The target was a C_GCAxxG_C_C family protein from Bacteroidota.

Target sequence: MKKSEIAKEKFQCFNCCQSVLLPFSEESGLPEKTALLLAFGFGGGMGRGATCGAVTGAYMVLGLKNTPVASIPEAKAKIKATVKEFNRKFIEKHGSLVCRELIGYDLSIPEEAEKASEADVFNTICPILVASSVEIIESEF

Starting minibinder: MSRLERLIVELEQNIAEAIKYAGDMPRIAARGEGIGVYLEYDVAENRSSNRIGAIRRLTREIREELAQ

A model of the two together, with the target as the first chain:
């Protein structure tokens, strides 16, 4: 099964960030329980409708997959370039990195969270973002 | 099966799942302490919430189907 499909299945149980991180955690030496705890606070755009969990989960994966083979300056440059390219591709495809902009609701505001649930964004929009984040990660490696 | 019939079957299943997962939450909480219990509780809550979202969407689609 593709990691993007695994991530969508995980999203039925976990937040966006956890869902993107989990398919990569064991191969990166990160136990599943630790991955879940690490990413726990990043749902709902870090509880503020800010950066999408699918994006912050990608940053965690990109950090775990970054091979420490170059000098320190080269490693720093490579990490920055990888994140910049992810952001460019994600924005090109979805128009934003920000949860409230992607789904049209700020989940930190109770009335808006209710409207997001009524619109069923967690079964329609968010799974697409989760799968897309994984696909972009895999296109860079 | 007609579209209306499919929507009703899907609605009934989502209602049953929402009730099951919501009922799991107090049972999980009653097991006591530990990060595993808290994570399991969060899973049940998320599943129930996602089913409620689907119920709302399906109800809307059924209304649209009936109204043409």
């Amino acid at each position: 099964m593709k990691k993007s499909e695994i991530a969508k299945e995980k999203f039925q149980c976990f937040n966006c960030c956890q869902s993107v991180l989990l398919p990569f955690s064991e191969e990166s030496g990160l136990p599943e329980k630790t991955a879940l705890l690490l990413a726990f606070g990043f749902g709902g755009g870090m509880g503020r409708g800010a950066t999408c969990g699918a994006v912050t989960g990608a940053y965690m994966v990109l950090g775990l997959k970054n091979t420490p083979v170059a000098s320190i300056p080269e490693a720093k440059a490579k990490i920055k370039a990888t994140v910049k390219e992810f952001n460019r591709k994600f924005i090109e495809k979805h128009g934003s990195l920000v949860c409230r902009e992607l789904i049209g609701y700020d989940l930190s505001i109770p009335e808006e969270a209710e409207k997001a649930s009524e619109a069923d964004v967690f079964n329609t929009i968010c799974p697409i973002l989760v799968a897309s984040s994984v696909e972009i990660i895999e296109s860079e490696f | 099966m007609s579209r209306l019939e499919r929507l009703i079957v899907e609605l009934e299943q989502n209602i049953a799942e929402a009730i099951k997962y919501a009922g799991d939450m107090p049972r999980i909480a009653a097991r006591g302490e530990g990060i595993g219990v808290y994570l399991e509780y969060d899973v049940a809550e998320n599943r129930s919430s996602n089913r409620i979202g689907a119920i709302r969407r399906l109800t809307r689609e059924i209304r649209e189907e009936l109204a043409q």

Every structure and outcome here was predicted by computer, and none has been tested in the lab.

The first variant changed the binder's D to A at position 42. Its parent, the starting design, could not be placed reliably on the target, so D42 had no known partners. Predicted affinity decreased, and the replacement was dropped. The variant's placement was just as uncertain, leaving no contacts to explain the loss.

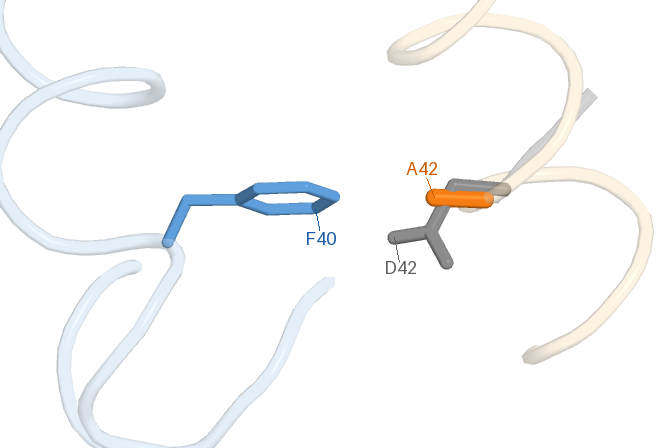
D to A at position 42 near target F40, with the old side chain in gray, the new one in orange and the target's residues in blue. The close-ups each come from a single predicted structure, whose polar contacts are dashed; a bond that most other predictions lack is treated as absent in the text.

Three arginines in the binder's second helix, none with a defined contact, were then replaced together: R to L at position 47, R to K at position 57 and R to Y at position 60. The combination scored below the parent and was discarded. It gave no dependable view of the interface, and no single replacement could be blamed.

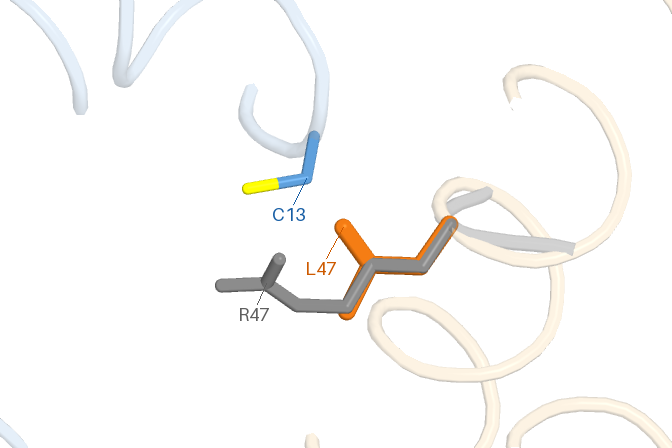
R to L at position 47 near target C13, with the old binder superimposed on the new pose.

Another variant combined N to H at position 50, A to V at position 54 and R to L at position 60, all sites with unknown partners. It scored about level with the parent, which was retained. How the binder sat on the target remained unclear.

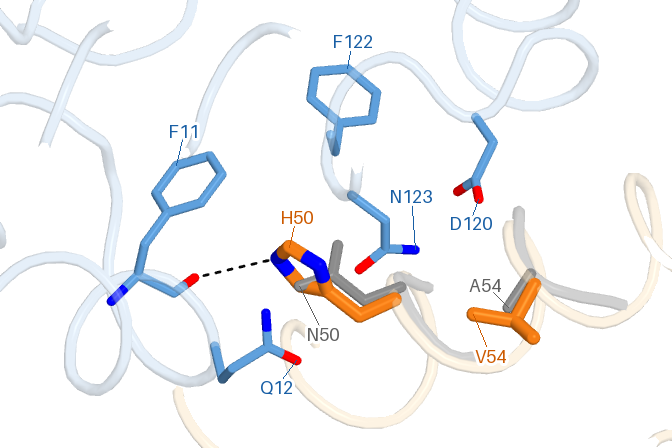
N to H at position 50 and A to V at position 54, with target F11, Q12, D120, F122 and N123.

The same three arginines, still without assigned contacts, were changed differently: R to K at position 47, R to G at position 57 and R to N at position 60. The calculation disfavored this set, and it was not kept. Lost positive charge or a helix loosened by glycine might have contributed, but there was no trustworthy complex to check.

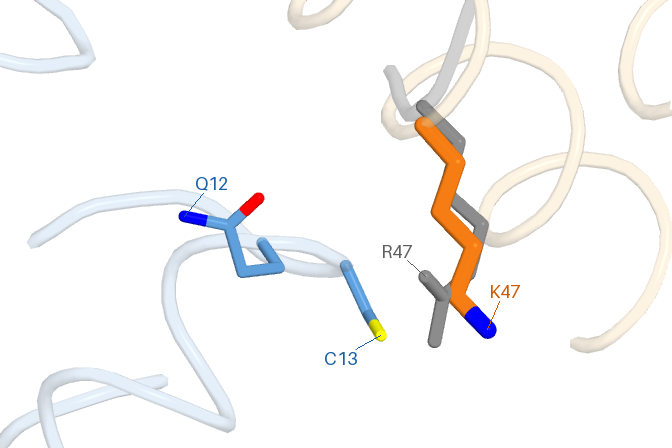
R to K at position 47, with target Q12 and C13.

Next came R to Y at position 57 alone, with the arginine's partners still unknown. This variant was predicted to bind worse, so R57 stayed. Although the interface was unresolved, every variant that had removed R57 had fallen behind, suggesting that it supplied something useful.

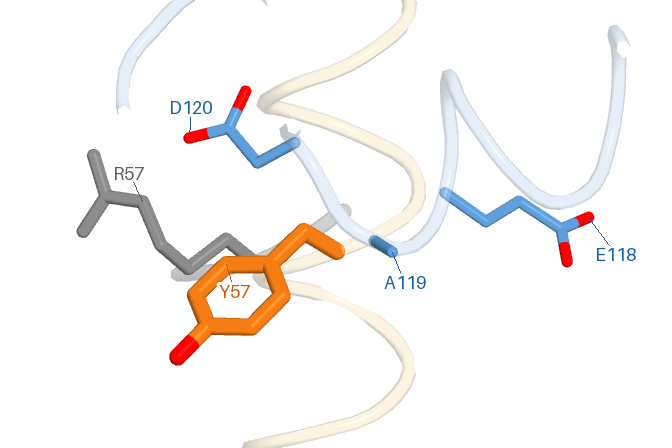
R to Y at position 57, with target E118, A119 and D120.

Replacing G with N at position 53 added a polar side chain at a site with no established contacts. Predicted affinity was essentially unchanged, and glycine was kept. The binder again lacked a convincing placement.

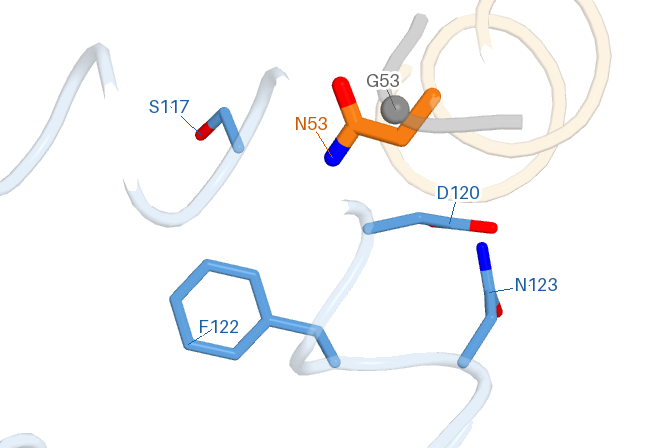
G to N at position 53, with target S117, D120, F122 and N123.

D to T at position 42 exchanged the aspartate, its surroundings still undefined, for a neutral polar residue. The variant was comparable to the parent by the score and was not adopted. No reliable contacts showed why threonine was tolerated when alanine was not.

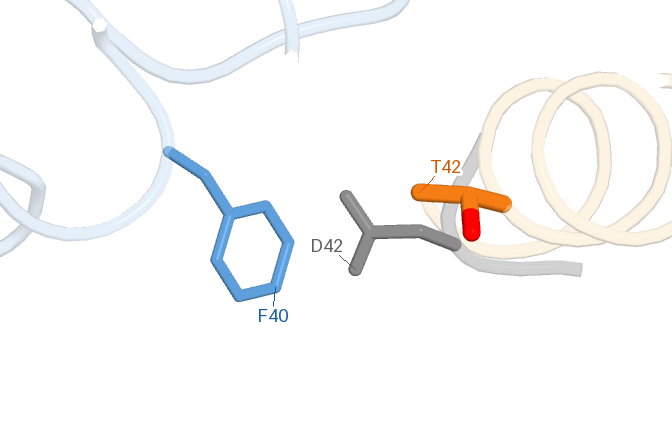
D to T at position 42, beside target F40.

N to W at position 46 put a large aromatic ring in place of a small amide with no known partner. The score stayed about the same, and so did the parent. This variant did, however, settle into a defined position: W46 hydrogen-bonded to the backbone of target F11 and F14 and lay against F11, C13, F14 and F122. Those contacts do not explain the lack of a gain, a reminder that a plausible interface need not score higher.

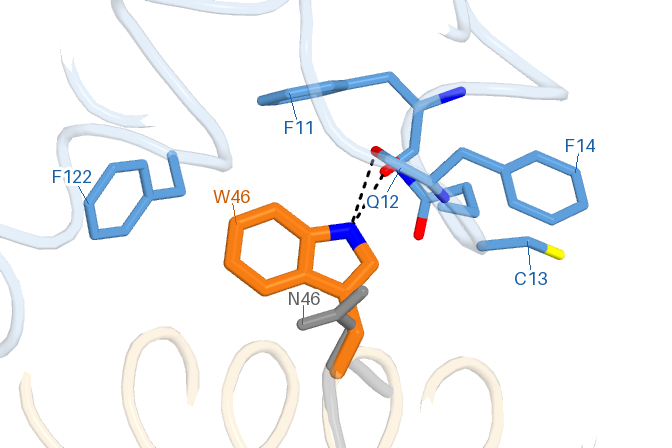
N to W at position 46, among target F11, Q12, C13, F14 and F122.

One helical turn along, the replacement was N to R at position 50, another asparagine whose contacts were undetermined. Predicted affinity increased greatly, and this variant became the parent. R50 hydrogen-bonded to the backbone of target F11 and F14 and rested against F11, Q12 and F122, while its own backbone hydrogen-bonded to target N123. Arginine's long side chain ends in a group well suited to donating hydrogen bonds to backbone carbonyls, and this probably anchored the helix. Asparagine, like the histidine tried earlier in combination, may have been too short.

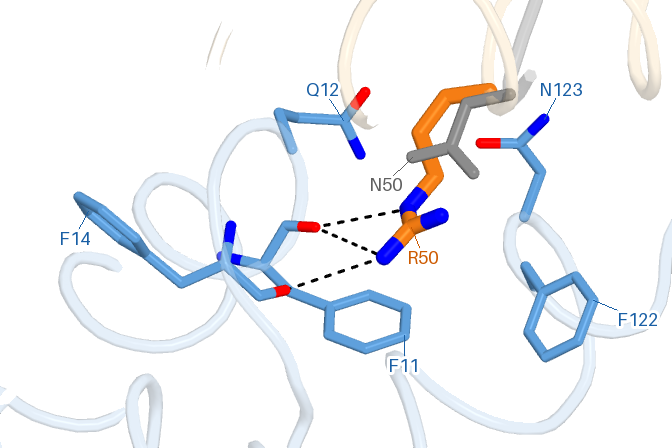
N to R at position 50, with target F11, Q12, F14, F122 and N123.

On that parent, Y to M at position 38 replaced a tyrosine that made no consistent contact with the target. The calculation favored the variant, and it was carried forward. M38 packed against target F40, and the binder's I35 gained contact with target K33. A nonpolar side chain probably suited the phenylalanine surface better than one ending in a hydroxyl.

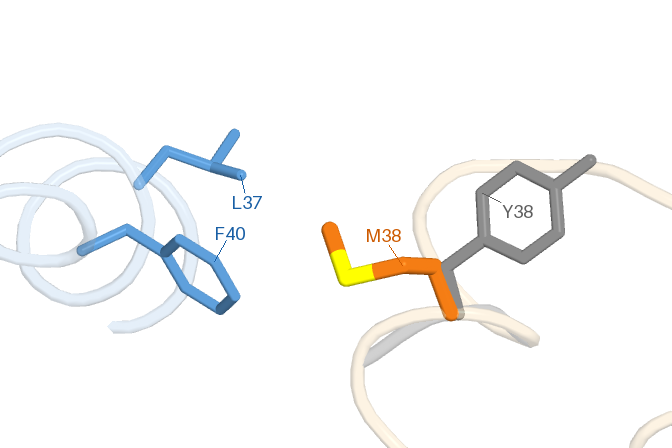
Y to M at position 38, with target L37 and F40.

The binder's R51 formed a hydrogen bond to target Q12, and the following variant changed R to Q at position 51. It was inferior by the score and was set aside. Q51 only grazed Q12, and a new contact between binder R47 and that residue evidently did not compensate. Glutamine can form hydrogen bonds too, but likely lacked the reach here.

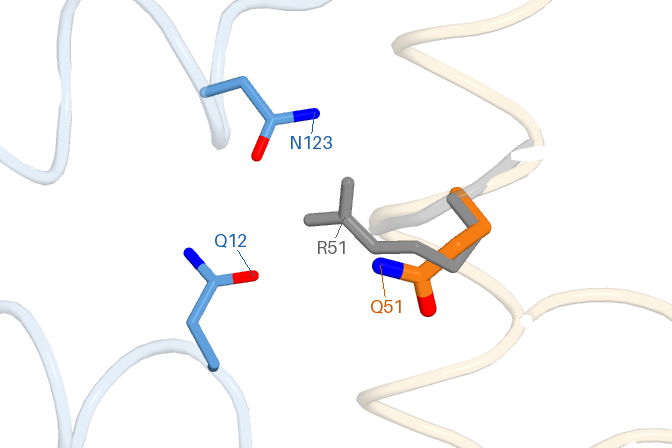
R to Q at position 51, with target Q12 and N123.

Three replacements then came together: A to R at position 30, G to D at position 36 and R to H at position 56. In the parent, A30 had no lasting target contact and G36 only brushed target K33, whereas R56 formed a salt bridge with target E114, hydrogen-bonded to S117 and leaned on E118. The variant was predicted to bind better and became the parent.

R30 did not engage the target, D36 formed a salt bridge with target K33, and H56 kept only the contact with E118. The new charge pair is a plausible source of the gain, but its effect could not be separated from those of the accompanying replacements.

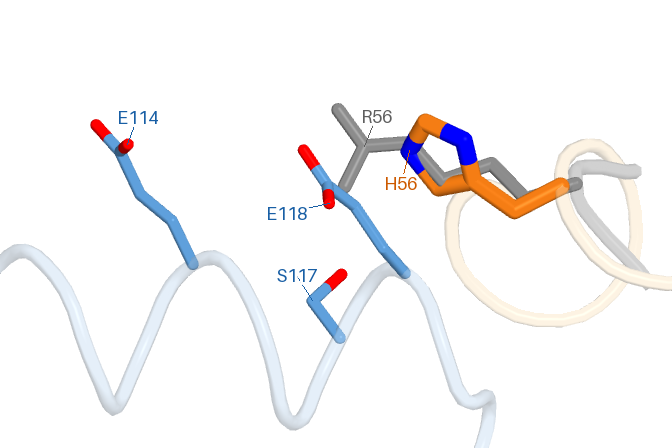
R to H at position 56, with target E114, S117 and E118.

R to A at position 30 reversed one of those replacements, at a site in the first helix where arginine had no steady partner on the target. Predicted affinity hardly moved, and the parent kept R30. Alanine made no regular contact either, so the preceding gain probably came from position 36, position 56 or both.

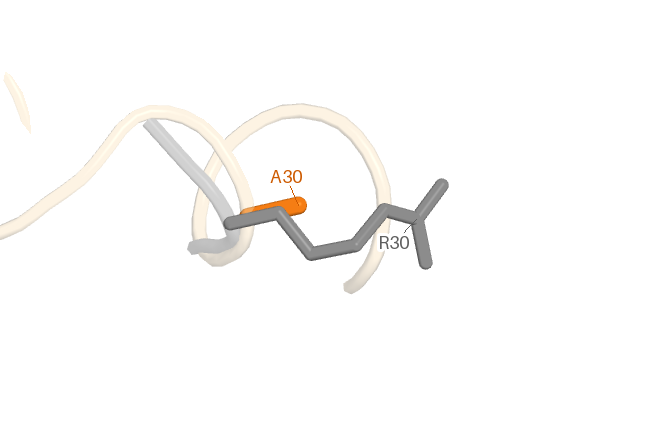
R to A at position 30, with no target residue near enough to be drawn.

R to D at position 57 reversed the charge of a residue that now lay against target D120 and formed a salt bridge with it. The variant scored below the parent and was dropped. D57 still touched D120, but this brought two negative charges together. Trading attraction for repulsion likely caused the loss, and a need for arginine here would also fit the earlier tyrosine result.

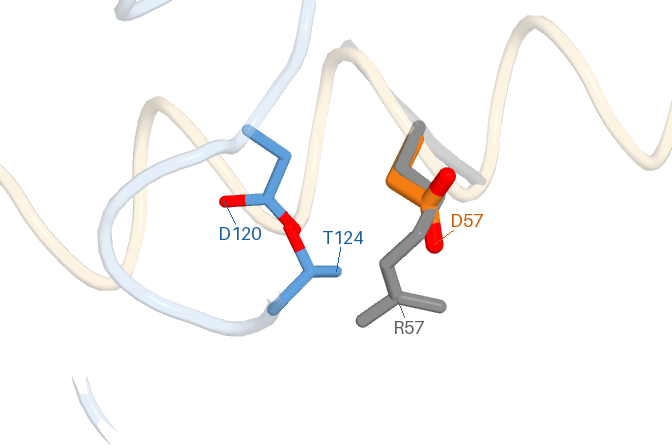
R to D at position 57, with target D120 and T124.

M to F at position 38 put an aromatic ring where methionine had rested on target F40. The calculation had no clear preference, so methionine stayed. F38 packed against F40 as well. Since phenylalanine matched methionine and tyrosine had trailed it, tyrosine's drawback was probably its hydroxyl rather than its ring.

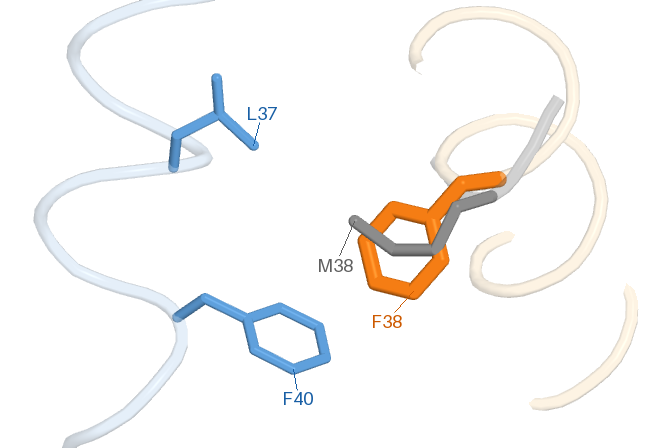
M to F at position 38, with target L37 and F40.

I to P at position 35 altered a residue nestled against target K33 and L37. The variant was predicted to bind about as well as the parent and was not carried forward. P35 touched the same residues, and binder L39 gained contact with target L36. Proline often disrupts helices, but may have been tolerated because this site lay near the start of the second helix.

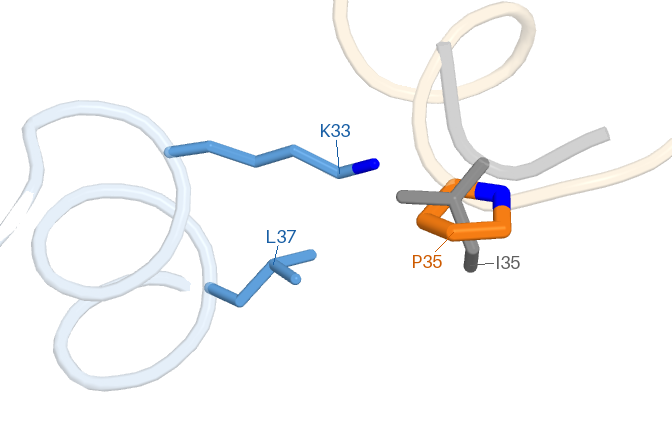
I to P at position 35, with target K33 and L37.

G to N at position 53 was tried again, now in a parent whose glycine lightly contacted target S117, D120 and N123. This time predicted affinity decreased, and glycine was retained. N53 pressed against S117 and D120, and binder R50 gained packing with N123, but binder A54 lost its backbone hydrogen bond to D120. The added side chain probably disturbed a close fit, a cost that may not have arisen in the poorly anchored starting design.

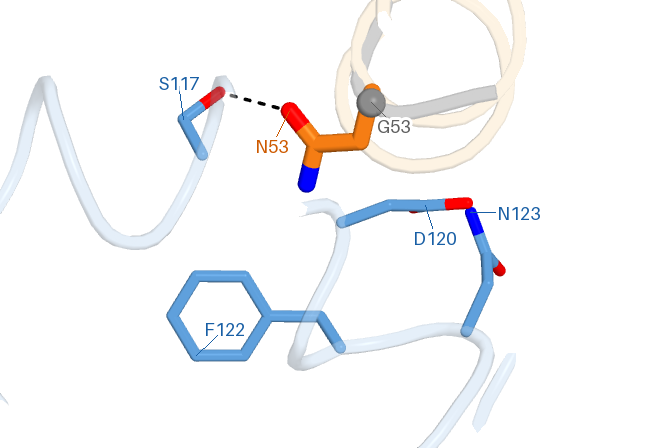
G to N at position 53, shown with target S117, D120, F122 and N123.

The best design overall carried A to R at position 30, G to D at position 36, Y to M at position 38, N to R at position 50 and R to H at position 56. It was predicted to bind far better than the start, with a confidently modelled interface.

Final sequence: MSRLERLIVELEQNIAEAIKYAGDMPRIARRGEGIDVMLEYDVAENRSSRRIGAIHRLTREIREELAQ

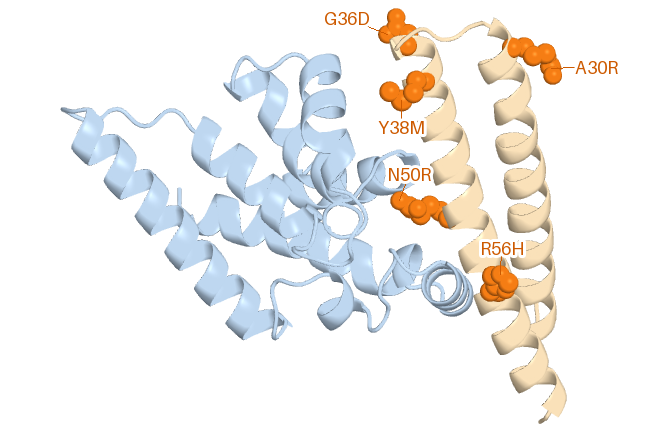
The final complex, with the target in pale blue, the binder in pale orange and the side chains that differ from the start as orange spheres.

Against this target, the predictions favored an interface carried by the binder's second helix. Above all, they favored arginine at position 50, reaching the backbone of target F11 and F14. Arginine was also preferred at position 51, hydrogen-bonding to target Q12, and at position 57, pairing with target D120. Around these, binder V43, N46 and R47 lay against target C13, and binder R60 hydrogen-bonded to the backbone of target E118.

Toward the start of the helix, the calculation favored a nonpolar methionine or phenylalanine at position 38 against target F40, and accepted isoleucine or proline at position 35 against target K33 and L37. Aspartate at position 36, facing target K33, and histidine at position 56, against target E118, were favored together but never tested apart. The choices predicted to weaken binding were tyrosine at position 38, alanine at 42, the shorter glutamine at 51, aspartate or tyrosine at 57 and, once the helix was anchored, the added bulk of asparagine at 53.